# A minibinder for a Roseobacter phage tail assembly chaperone

A methionine on a loop of the Roseobacter phage tail assembly chaperone marked one edge of this binding site. Beside it ran a largely hydrophobic surface, with an arginine at one end and a histidine at the other. The effects described here, like the structures, came from a prediction model and may not match real binding.

Target sequence: MFKIEKEPKFWAEVKVLTPIDDGHREDSFRARFKVQPAETVEQFDLGMNGEDMAEFLRTTVVDLSDIQDDDGKALPFSPELLNTMIGNYGARLAMINTYAAAVAKARAGN

Starting minibinder, 78 residues: SEEEEKRQREREEARRRIKEQAELYKEEFPEDAELIEEVAEEVSEEIEDLEDILVKFLDVDFLFKVENALILAEAERQ

Predicted structure:
Amino acid sequence: MFKIEKEPKFWAEVKVLTPIDDGHREDSFRARFKVQPAETVEQFDLGMNGEDMAEFLRTTVVDLSDIQDDDGKALPFSPELLNTMIGNYGARLAMINTYAAAVAKARAGN
Amino acid sequence: SEEEEKRQREREEARRRIKEQAELYKEEFPEDAELIEEVAEEVSEEIEDLEDILVKFLDVDFLFKVENALILAEAERQ
Repeated sequence: MFKIEKEPKFWAEVKVLTPIDDGHREDSFRARFKVQPAETVEQFDLGMNGEDMAEFLRTTVVDLSDIQDDDGKALPFSPELLNTMIGNYGARLAMINTYAAAVAKARAGN
Repeated sequence: SEEEEKRQREREEARRRIKEQAELYKEEFPEDAELIEEVAEEVSEEIEDLEDILVKFLDVDFLFKVENALILAEAERQ
């Protein structure tokens, strides 16, 4: 079965390594990404420009789940939540890297 | 061809950027210089086999790996 989708999307698990007192912790959440055309990705300077990293994520991430507040209450997706995650440098890099890895696997499977 | 030359230039530029970033990390974290260099070499070796679109993500791959490596190295020193 083949379906033409205007904006193909996928969920992926994003794993973030966080330093803590005397060690580290691995946390995870799920992000839903839309698959960007190569022309769109080419417009960003992801390695040299942090604002381009953030804008890539704002235009690419369409959903987030498994994120809790300090009280352990689930936080629903919102642009504000996404900006909070982008502000966490470990989470920012992990989201971009997770996207790239997923694209790489899809291309290798072909 | 002109397409092949462009692809080679993009890869050479990516290698240069990774080396530059690694030097900045070594300046900030001199006790981890060998680890930082190992990550830079690993990422630089991956360039040879990457599809062109994935080269755009290579700098982020380095940043992700080196940041994680530094977190783990500090945890082991505890």

The binder's third helix lay along the site, while its first helix reached that methionine, target M48. Every mutation was in the binder, and each step was compared with the working design, the best one up to that point.

## Along the third helix

Step 1 was I53->Y/F64->I/E67->L/N68->E. I53 had rested against target A38, V41 and R107, F64 against target L93, A94 and N97, E67 against target Y89, and N68 against target L17. The takeaway was that predicted binding deteriorated sharply. The variant could not be placed reliably, so no single mutation could be blamed.

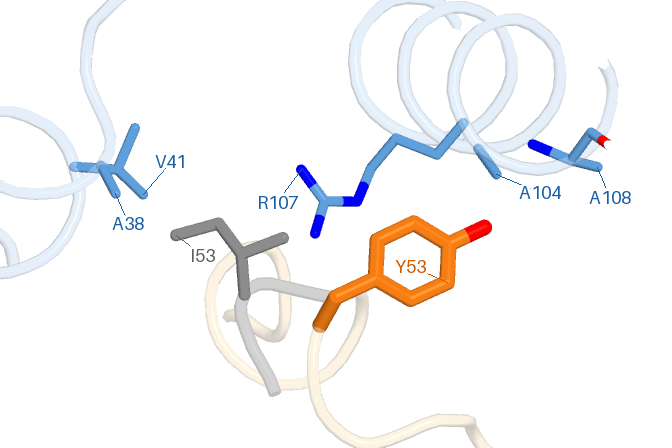
I53->Y overlaid on the earlier pose near target A38, V41 and R107, with the old side chain gray, the new one orange and target residues blue. Throughout, dashed lines are the polar contacts of just the one model drawn; the text follows the consensus of the predictions, so the two can differ.

Step 2 tried I53->Y/F57->Y. Besides I53 at the start of the helix, this replaced F57, which had sat in a pocket of target V41, L46, F56, I96, Y99 and A100. With the pair in place, the target was predicted to be engaged far worse than by the working design. No dependable pose emerged. A hydroxyl may be costly to bury in so nonpolar a pocket, but Y53 was equally suspect, having also featured in step 1.

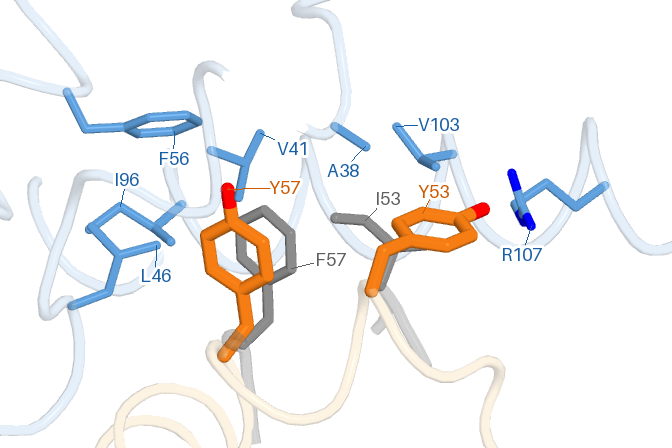
I53->Y/F57->Y overlaid on the earlier pose, with target V41, L46, F56 and I96.

Step 3 made K56->L/D61->E/A75->E/Q78->E. K56 had touched target V41 and E42 and hydrogen-bonded to the target F44 backbone, while D61 grazed target N97. A75 had met target G23 and H24, and Q78 target D22. The variant was expected to bind about as strongly as the working design, and was not kept. L56 lost the hydrogen bond, E75 gained one to target H24, and E78 put a like charge beside target D22. Binder R17 also formed a salt bridge with target D45, so gains and losses may have cancelled.

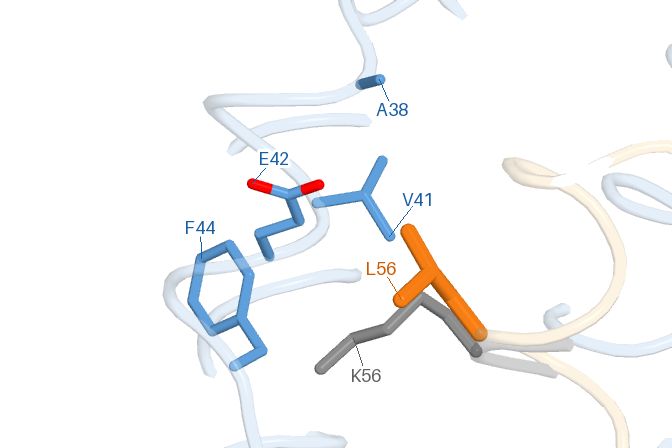
K56->L beside target V41, E42 and F44.

## The charged rim and the central pocket

Step 4 was E51->D/D59->T. E51, in a loop, had formed a salt bridge with target R107, and D59 had lain against target G47. The predicted binding call was a gain, and this became the working design. D51 kept the bridge and T59 the glycine contact. Binder R17 bridged to target D45 and binder L63 reached target G47, although K56 lost its hydrogen bond and binder E10 neared the like-charged target E42. Removing a negative charge by the loop carrying target D45 may have helped, but neither mutation was tested alone.

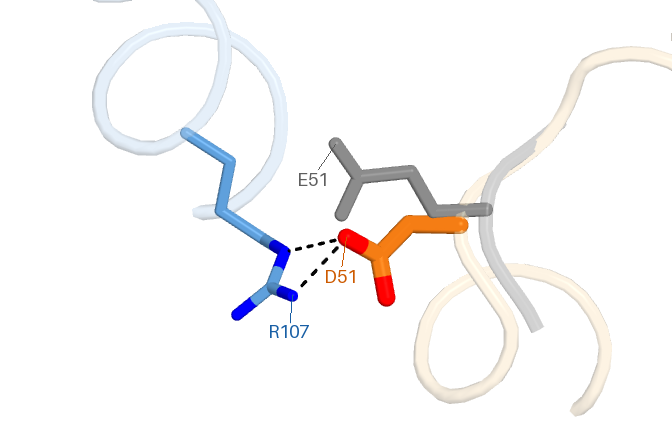
E51->D next to target R107.

Step 5 combined E10->D/E20->A/D51->P/F57->R. E10 had been near target E42, E20 had brushed target M48, D51 had paired with target R107, and F57 had filled the pocket. By prediction, this was likely a major setback. The model found no convincing placement. Burying arginine's charge among hydrophobic side chains was a plausible cause, though proline also removed the salt-bridging acid.

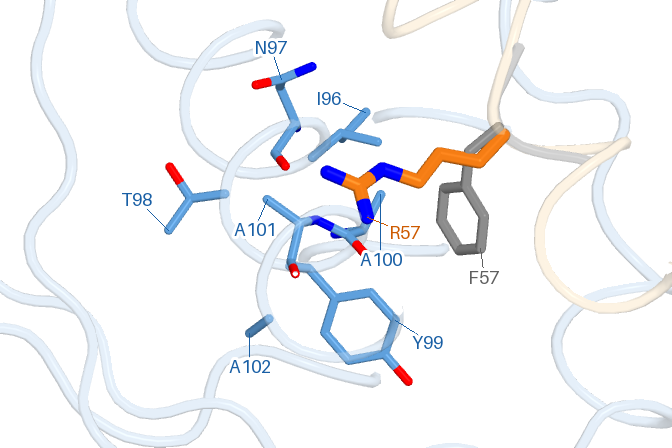
F57->R overlaid on the earlier pose, with target I96, Y99 and A100.

Step 6 introduced R17->K/I53->E/D61->K/L72->K. R17 had contacted target D45 and M48, I53 target A38, V41 and R107, and L72 target L17 and H24, while D61 only skimmed target N97. The set strengthened predicted binding and became the working design. K17 and K72 preserved their predecessors' contacts, plausibly because lysine's long hydrocarbon stem can pack while its charge stays exposed. K61 remained marginal, and E53 merely grazed target A38. Binder E20 settled against target M48, and binder I71 reached target H24. The contacts did not single out a cause, but position 53 evidently did not have to be hydrophobic.

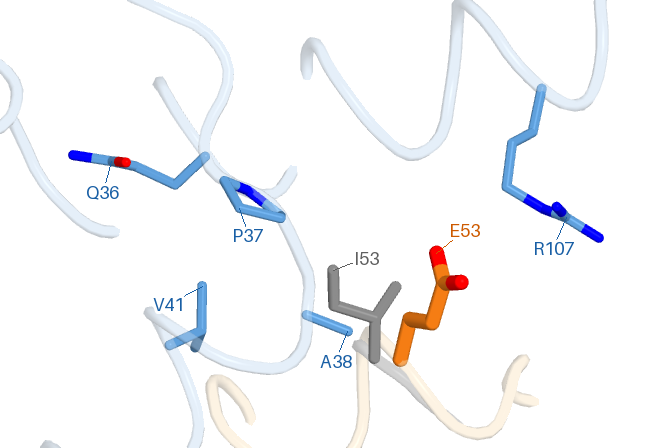
I53->E near target A38, V41 and R107.

Step 7 was Q8->R/K56->R. Q8 had no lasting contact with the target, and K56 had leaned on target V41 and E42. The upshot was that computed binding held steady, so the working design stayed. R8 remained off the interface, while R56 added hydrogen bonds to the backbone of target E42 and F44. At a rim position, such bonds may do little more than replace bonds to water.

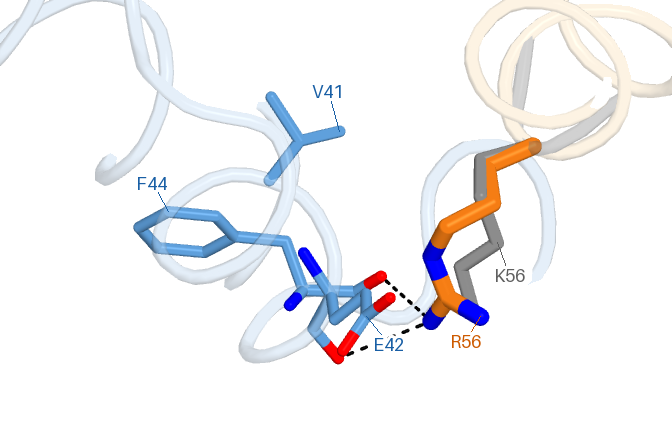
K56->R with target V41, E42 and F44.

## The surface around target L93

Step 8 made V39->I/T59->V/F64->Y/E67->H. V39 had been away from the interface, T59 on target G47, F64 on target L93, A94 and N97, and E67 on target Y89 and L93. With these in place, the modelled engagement was about as good as the working design's, and they were not adopted. V59 and Y64 kept the same partners, while H67 traded target Y89 for G90. The threonine hydroxyl at 59 therefore seemed dispensable.

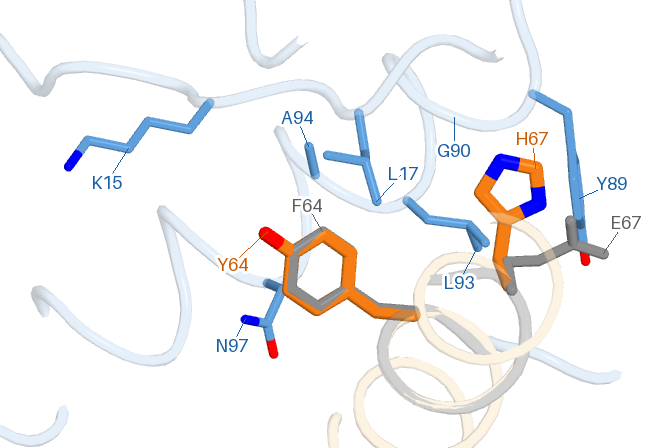
F64->Y/E67->H with target Y89, G90, L93, A94 and N97.

Step 9 tried Q21->N/K56->R/L63->W/E67->K. Q21 had touched target M48, K56 target V41 and E42, L63 target G47 and L93, and E67 target Y89 and L93. This variant was predicted to bind far less strongly than the working design. W63 additionally reached target M53, and K67 shifted to target G90 and a hydrogen bond with the target L17 backbone. Both N21 and binder E20 lost target M48. The bulky tryptophan may have disturbed the fit, or the shorter asparagine may have fallen short; R56 had been tolerated earlier.

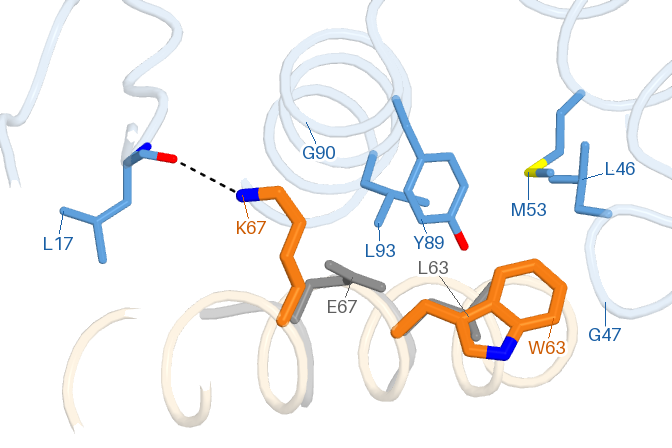
L63->W/E67->K among target L17, G47, M53, G90 and L93.

Step 10 was L63->I/F64->Y. L63 had lain between target G47 and L93, and F64 over target L93, A94 and N97. The computed call on binding was a loss. Both new residues kept those partners, but binder E20 again left target M48. Since Y64 had been tolerated in step 8, suspicion fell on I63, whose branch near the backbone may fit this spot less well than leucine does.

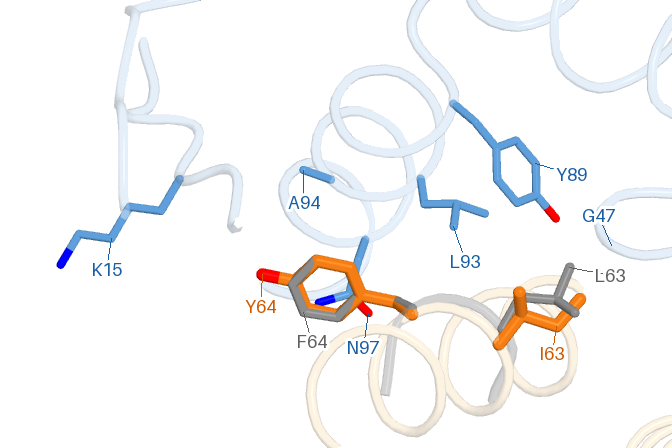
L63->I/F64->Y with target G47, L93, A94 and N97.

Step 11 combined K19->R/D51->L/F64->Y/E67->H. K19 had no regular partner, and D51 by now only brushed target R107. F64 had covered target L93, A94 and N97, and E67 had met target Y89 and L93. The prediction made this a likely wash, and it was set aside. L51 lay against target R107, Y64 added a hydrogen bond to the target K15 backbone, and H67 again moved toward target G90. An acid at 51 appeared unnecessary in this design.

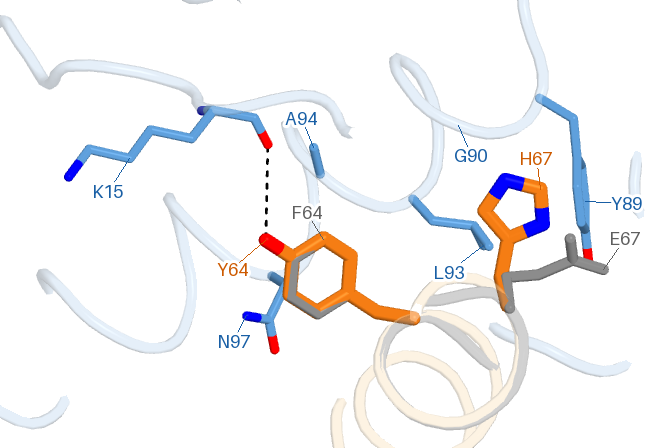
F64->Y/E67->H near target K15, G90, L93 and N97.

## The pocket and its flanks

Step 12 made E20->H/F57->L/E67->S/Q78->K. E20 had contacted target M48, F57 the pocket, and E67 target Y89 and L93, while Q78 hydrogen-bonded to the target D22 backbone. The set greatly weakened predicted binding. It gave no trustworthy pose. Leucine is hydrophobic but smaller than phenylalanine and not flat, so it may have underfilled the pocket, though the other mutations could have contributed.

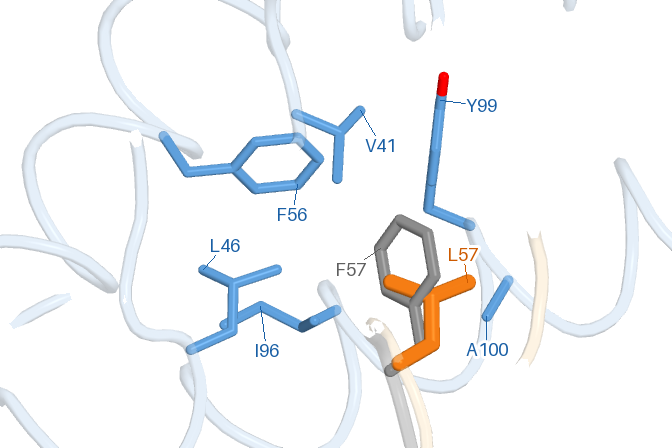
F57->L overlaid on the earlier pose, with target V41, L46, F56, I96, Y99 and A100.

Step 13 paired K56->R/F64->Y. K56 had rested on target V41 and E42, and F64 on target L93, A94 and N97. In short, predicted binding held level, and the working design stood. R56 hydrogen-bonded to the backbone of target E42 and F44, and Y64 to that of target K15, while binder I71 lost target H24. The extra polar contacts again seemed to buy little, and the tolerance of Y64 pointed further to I63 in step 10.

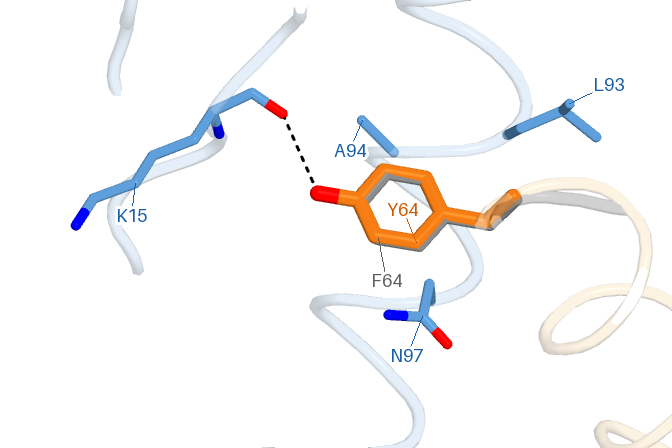
F64->Y with target K15, L93, A94 and N97.

Step 14 was L54->P/K61->R. L54 had sat against target V103 and A104, and K61 had grazed target N97. With these mutations, the target was expected to be engaged worse than by the working design. P54 retained only target A104, while R61 stayed peripheral. Proline was the likelier cause, since it gave up hydrophobic contact and may have distorted the start of the helix.

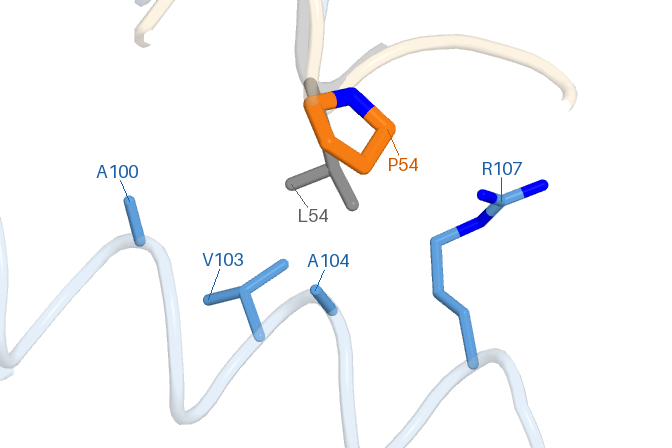
L54->P near target V103 and A104.

Step 15 tried E20->I/E53->Q/K56->E/F57->H. E20 had touched target M48, E53 had skimmed target A38, K56 had met target V41 and E42, and F57 had occupied the pocket. The variant's modelled binding was much weaker than the working design's. Its position on the target was uncertain. Histidine's smaller, polar ring probably suited the pocket poorly, and E56 may have been repelled by target E42.

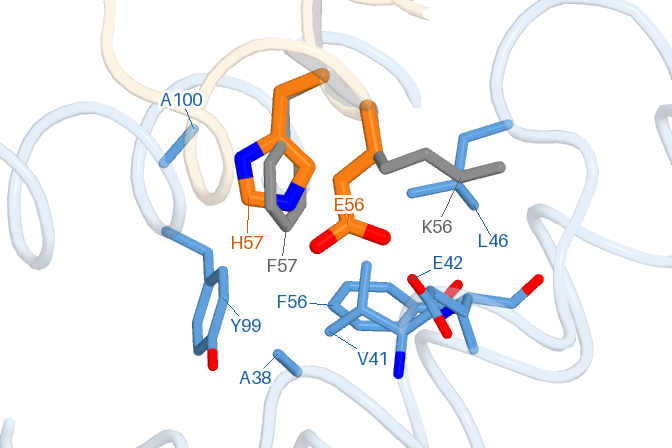
K56->E/F57->H overlaid on the earlier pose, with target V41, E42, L46 and F56.

Step 16 made E10->Y/K56->S/F57->V/N68->I. E10 had been close to target E42, K56 against target V41 and E42, F57 in the pocket, and N68 on target L17. The predicted call was a large loss. No reliable complex was obtained. Shortening both 56 and 57 could have left the area around target V41 poorly covered, though neither change was isolated.

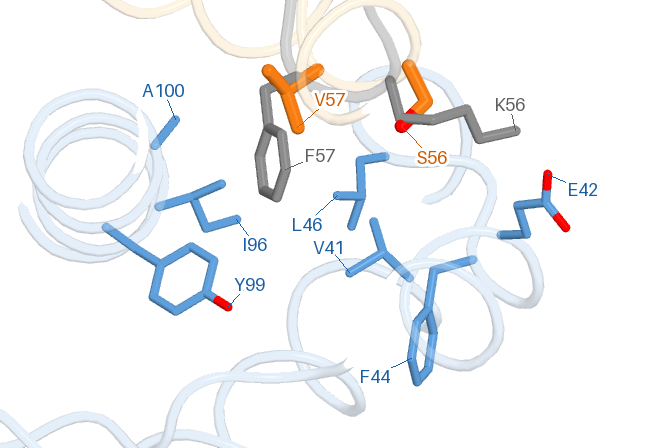
K56->S/F57->V overlaid on the earlier pose, with target V41, E42, L46 and I96.

Step 17 was D51->N/F57->H/V60->I/K61->R. D51 and K61 had lightly touched target R107 and N97 respectively, V60 had contacted target L46 and I96, and F57 had filled the adjoining pocket. In the model this was likely a severe setback. Of the pocket residues, H57 touched only target A100, and binder L54 lost target V103. I60 extended to target G47, M53 and N97, and binder K56 bridged to target E42, but these contacts apparently could not make up for the vacated pocket.

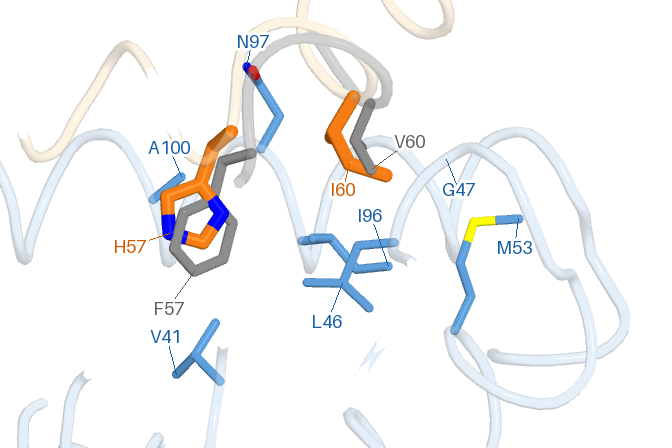
F57->H/V60->I with target V41, L46, M53, I96 and A100.

## What the target wanted

The best design was the one from step 6, carrying R17->K/E51->D/I53->E/D59->T/D61->K/L72->K. It was predicted to bind better than the start, with a confidently modelled interface.

Final sequence: SEEEEKRQREREEARRKIKEQAELYKEEFPEDAELIEEVAEEVSEEIEDLDDELVKFLTVKFLFKVENALIKAEAERQ

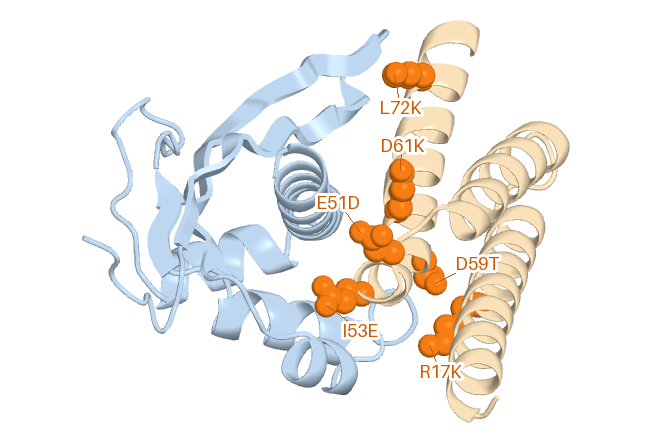
The final complex, with the target pale blue, the binder pale orange and side chains that differ from the start as orange spheres.

The predictions favored a hydrophobic stripe on the third helix, centered on F57 in the pocket of target V41, L46, F56, I96, Y99 and A100. Every variant with Y, R, L, H or V there fared far worse, although each carried other mutations too. Around it, they favored leucine at 54 against target V103 and A104, leucine at 63 against target G47 and L93, and an aromatic ring, F or Y, at 64. V60 and I71 continued the stripe, though their requirements were little tested or untested.

At the edges, the favored design had a basic residue at binder 17 facing target D45, E20 and Q21 against target M48, a small neutral side chain at 59, and polar residues at 53, 61 and 72. Positions 51, 56 and 67 accepted some substitutions, and added hydrogen bonds at the rim brought no predicted gain. The predictions argued against replacing F57 and, less directly, against tyrosine at 53, proline at 54, and tryptophan or isoleucine at 63.